Scientist: A phenylalanine on a strand of this Bacteroidales NUDIX domain-containing protein faces our 69-residue minibinder.

The target is: MKTSPHEMFPVVDTDGNVIGSATRGECHSGSKILHPVVHLHVVSDDGSLLLQKRALSKDIQPGRWDTAVGGHVDCGETPFQAVLREAAEELGIDAAGACFVGRYVFESSIERELVHTFYIVVEKHEFTADFAADEIDEVRFWTQEELRAAAGGGLLTENFEMEFERILPDILKKI

The starting binder is: QEEEEEREELLARLVRVLRQFAHWQRAEAEEEAAAAGESPAQRRQREENQEENRAVRREGLRRLMEMLQ

Colleague: That is the target's F100, which meets binder helix 2. Helix 1 lies across target G97, Y119 and V121. All structures and binding effects here are computed predictions, not measurements.

Scientist: Is the binder mutation H23R enhancing, neutral or detrimental?

Colleague: Neutral, as predicted. On helix 1, H23 hydrogen-bonds to target Y119 and rests against it, V121 and K174. Arginine keeps only V121, and binder R19 loses its salt bridge to target E126. Why this costs so little is unclear. The working design remains the starting sequence.

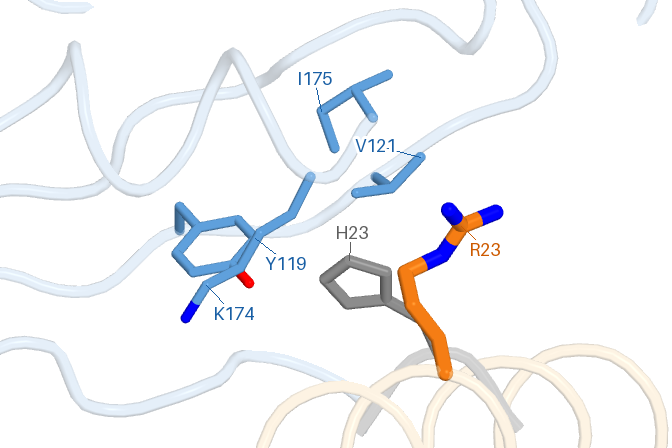
H23R beside target Y119, V121 and K174, with the old side chain gray, the new one orange and target residues blue. Here and below, any dashes link polar atoms that lie close in one sampled model; the text follows the consensus of the predictions, so the two can differ.

Scientist: What happens to binding with E59K?

Colleague: It is predicted to deteriorate sharply. E59, on helix 2, lies against target F80, while the lysine mutant cannot be placed reliably. Charge reversal may be responsible, though that contact doesn't explain it.

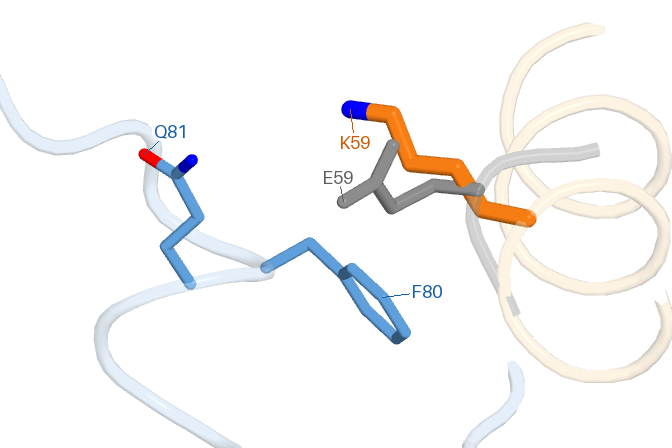
E59K with target F80 and Q81.

Scientist: Does E52D gain or lose affinity?

Colleague: It loses a great deal of predicted affinity. From helix 2, E52 touches target F100 and forms a salt bridge with R103. The mutant has no dependable pose. Aspartate is one carbon shorter, so it may bring charge near the ring while offering less nonpolar surface.

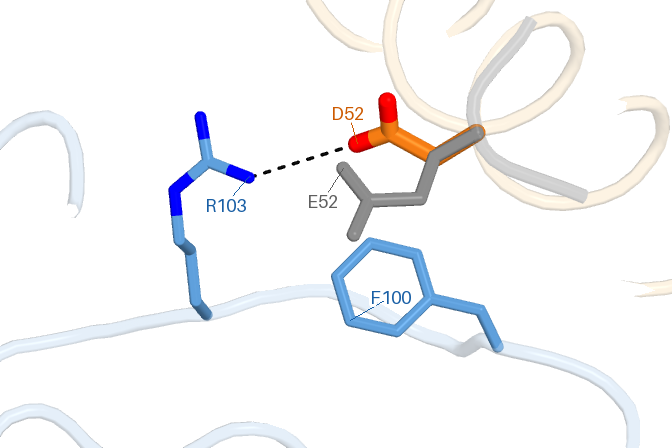
E52D with target F100 and R103.

Scientist: Does E31A make a better or worse binder?

Colleague: Neither; the predictions are comparable. Alanine removes helix 1's salt bridge to target K174 and makes no lasting contact, while binder V17 picks up target A96. The bridge seems dispensable, as solvent-exposed ones often are.

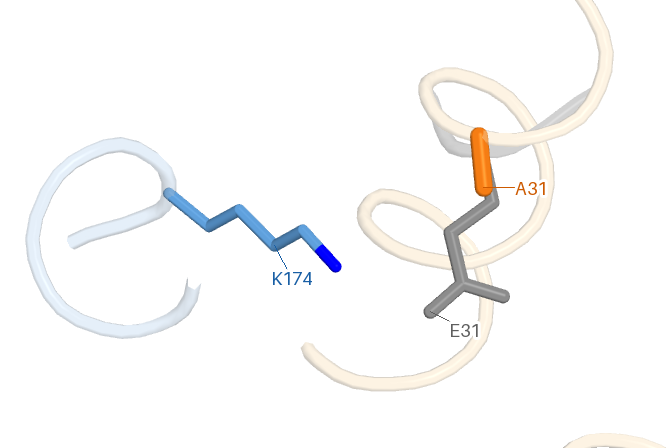
E31A with target K174.

Scientist: How would you classify N49E?

Colleague: Detrimental in the prediction. N49, on helix 2, hydrogen-bonds to the backbone of target V101, and with glutamate the binder's placement becomes uncertain. An amide can donate a hydrogen bond as well as accept one, which the longer carboxylate cannot, so the pairing probably fails.

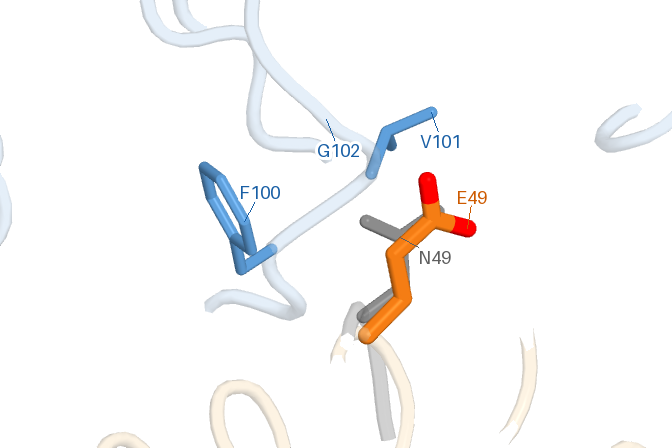
N49E with target F100, V101 and G102.

Scientist: What does E52Y do to binding?

Colleague: Predicted binding stays level. Tyrosine gives up the R103 salt bridge but sits against target F100 and F118, and binder V17 reaches A96. Aromatic contact may roughly repay the lost charge pair. We still have the starting sequence.

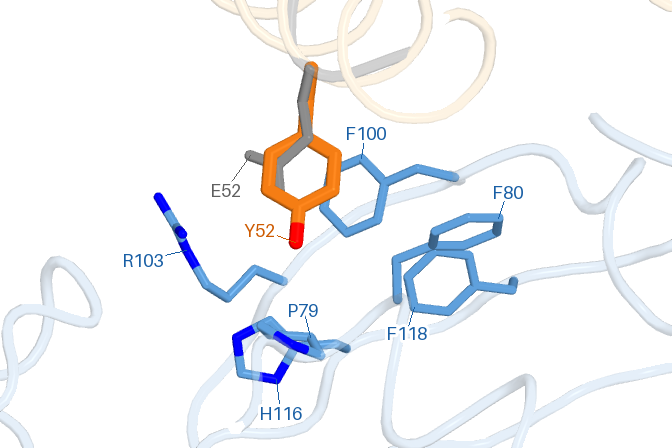
E52Y with target F100, R103, F118 and nearby residues.

Scientist: Is affinity gained or lost with E52I?

Colleague: There is a large predicted gain. Isoleucine keeps F100 without the R103 bridge. Elsewhere, binder Q20 trades its I120 contact for a hydrogen bond to the G97 backbone, L64 meets target A96, and the R13–D94 and R19–E123 binder–target salt bridges disappear. I infer that a compact hydrophobe suits F100 better than either acid or bulky tyrosine. This mutant becomes the working design.

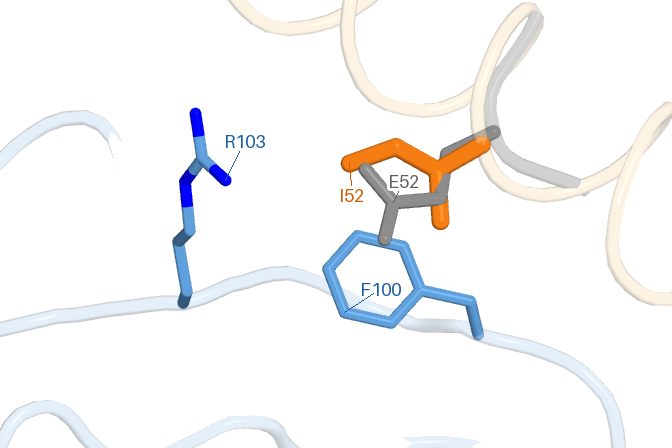
E52I with target F100 and R103.

Scientist: With I52 in place, is H23R better or worse?

Colleague: A worse binder, by prediction. Arginine touches V121, hydrogen-bonds to its backbone and pairs with target E123. However, histidine's Y119 and K174 contacts go, and binder A27 and E31 stop resting on K174. The new bonds apparently fall short. Since this mutation was neutral earlier, its effect seems to depend on the background.

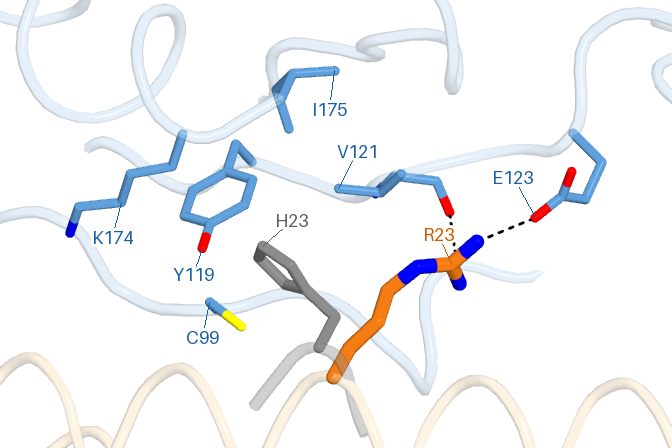
H23R with target Y119, V121, E123 and K174.

Scientist: Is Q20D enhancing, neutral or detrimental?

Colleague: Strongly detrimental, as computed. Q20, on helix 1, lies against target G97 and hydrogen-bonds to its backbone. The mutant finds no convincing pose. Aspartate is probably too short, and it cannot donate to backbone carbonyls.

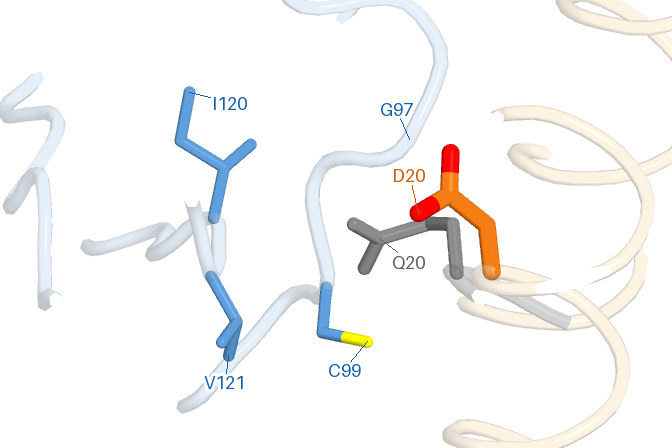
Q20D with target G97, C99, I120 and V121.

Scientist: How does binding respond to A27V?

Colleague: It is expected to stay level. At this helix 1 position, valine touches target K174 just as alanine does. Binder Q20 shifts from its G97 hydrogen bond toward I120 and the V121 backbone, among other small exchanges. A little extra bulk seems tolerated, but we keep alanine.

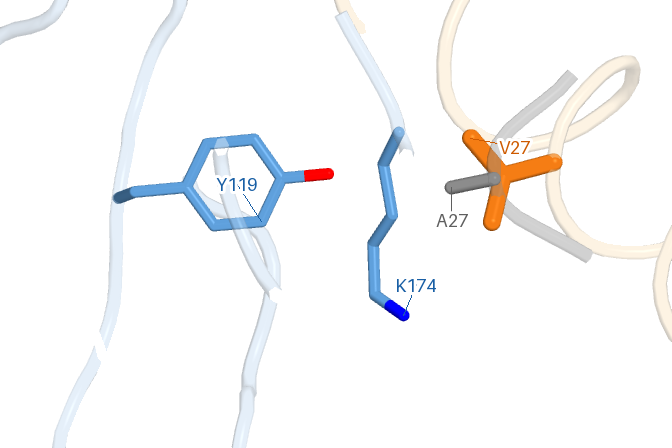
A27V with target Y119 and K174.

Scientist: Does R63T gain or lose affinity?

Colleague: It loses heavily in the prediction. R63 extends from helix 2 to target L84, whereas threonine holds no lasting contact. Binder R13 regains its D94 bridge and Q20 loses its G97 bond. Threonine's short reach and poorer helix propensity may contribute, but the contacts hardly explain so large a drop.

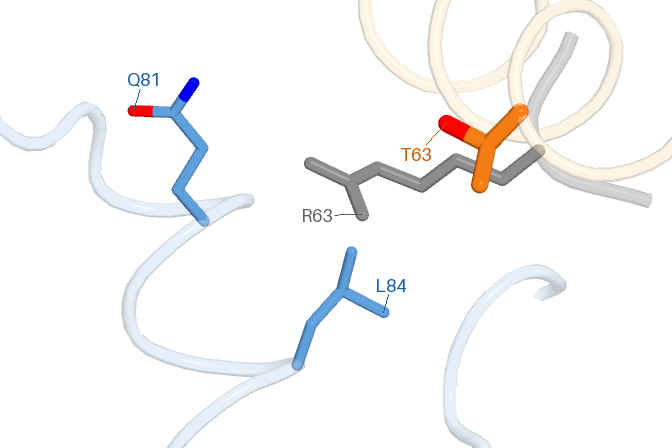
R63T with target Q81 and L84.

Scientist: Would A27Q give a better or worse binder?

Colleague: A much worse one, by prediction. Glutamine touches target C99 instead of K174, and binder H23 and E31 also lose K174, although R19 regains its E123 bridge. Since valine is tolerated, a longer polar side chain may unsettle this part of helix 1.

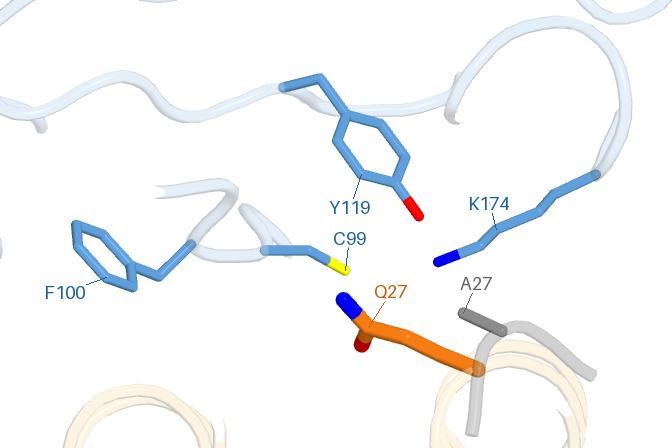
A27Q with target C99, F100, Y119 and K174.

Scientist: How would you classify W24Q?

Colleague: Enhancing, according to the prediction. In the working design, W24 on helix 1 only grazes target A96, G97 and C99. Glutamine hydrogen-bonds to the backbone of G97 and A98 and rests on C99. Binder Q20 gives up its G97 bond, while R13 regains D94 and V17 meets A96. Exposed loop backbone plausibly suits a slim amide better than a large ring. Q24 joins I52 in the working design.

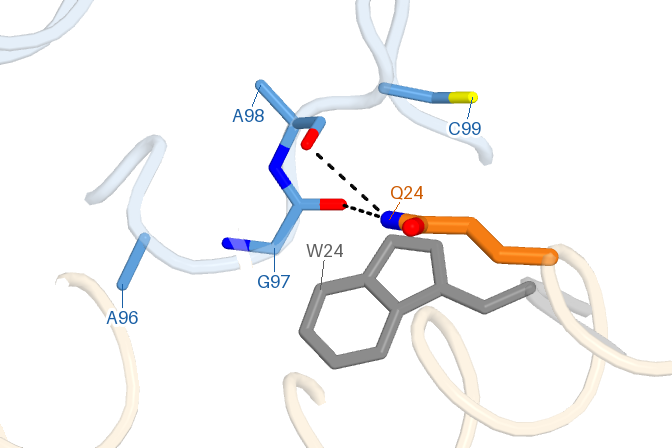
W24Q with target A96, G97, A98 and C99.

Scientist: What happens to binding with G60V?

Colleague: Predicted binding improves greatly. G60, on helix 2, scarcely reaches target F80 and A96, while valine settles against F80. It probably fills a gap beside the ring, and replacing glycine may steady the helix. The gain comes although binder V17, E59 and R63 lose A96, F80 and L84 respectively. V60 is carried forward.

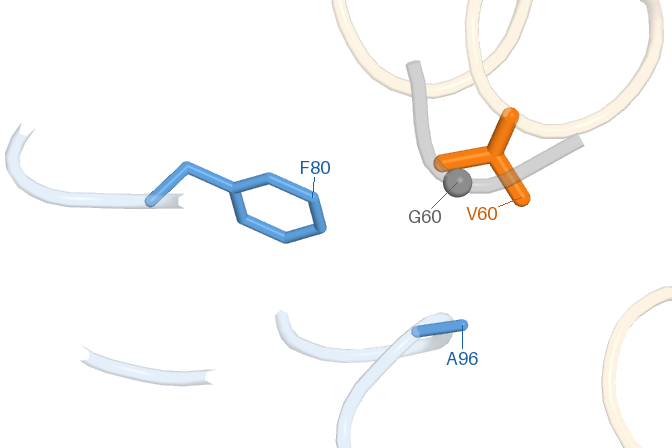
G60V with target F80 and A96.

Scientist: Does E30Q gain or lose affinity?

Colleague: Neither, in the prediction. Both side chains only brush target K174 from helix 1, though binder A27 regains contact with it. Charge seems to matter little at this edge, and E30 stays.

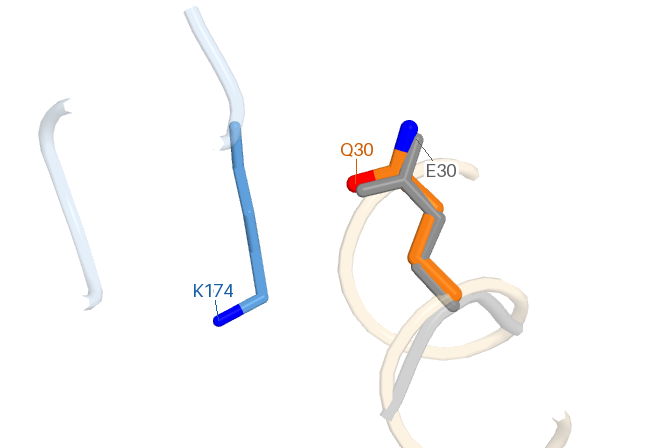
E30Q with target K174.

Scientist: Which design is best overall?

Colleague: The one carrying W24Q, E52I and G60V, with a confidently modelled interface and far better predicted binding than the start.

Its sequence is: QEEEEEREELLARLVRVLRQFAHQQRAEAEEEAAAAGESPAQRRQREENQEINRAVRREVLRRLMEMLQ

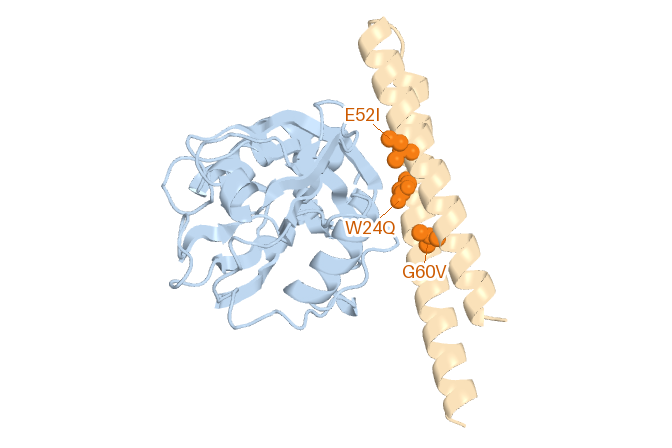
The final complex, with the target pale blue, the binder pale orange and side chains that differ from the start as orange spheres.

Scientist: So what does this target want from a binder?

Colleague: The predictions favor compact hydrophobes against its aromatic rings: binder I52 on F100, and V60 alongside V56 on F80. They also favor amides facing its exposed backbone: Q24 at G97 and A98, Q20 at V121 and N49 at V101. N53 bonds similarly to F100, though no mutant tests it. Histidine at binder position 23 suits Y119 and V121, and position 27 should stay small.

The modelled results argue against acids at binder positions 20 and 49, aspartate at 52, glutamine at 27, lysine at 59 and threonine at 63. Charges facing target K174 appear optional, and an added salt bridge is no guarantee of better predicted binding.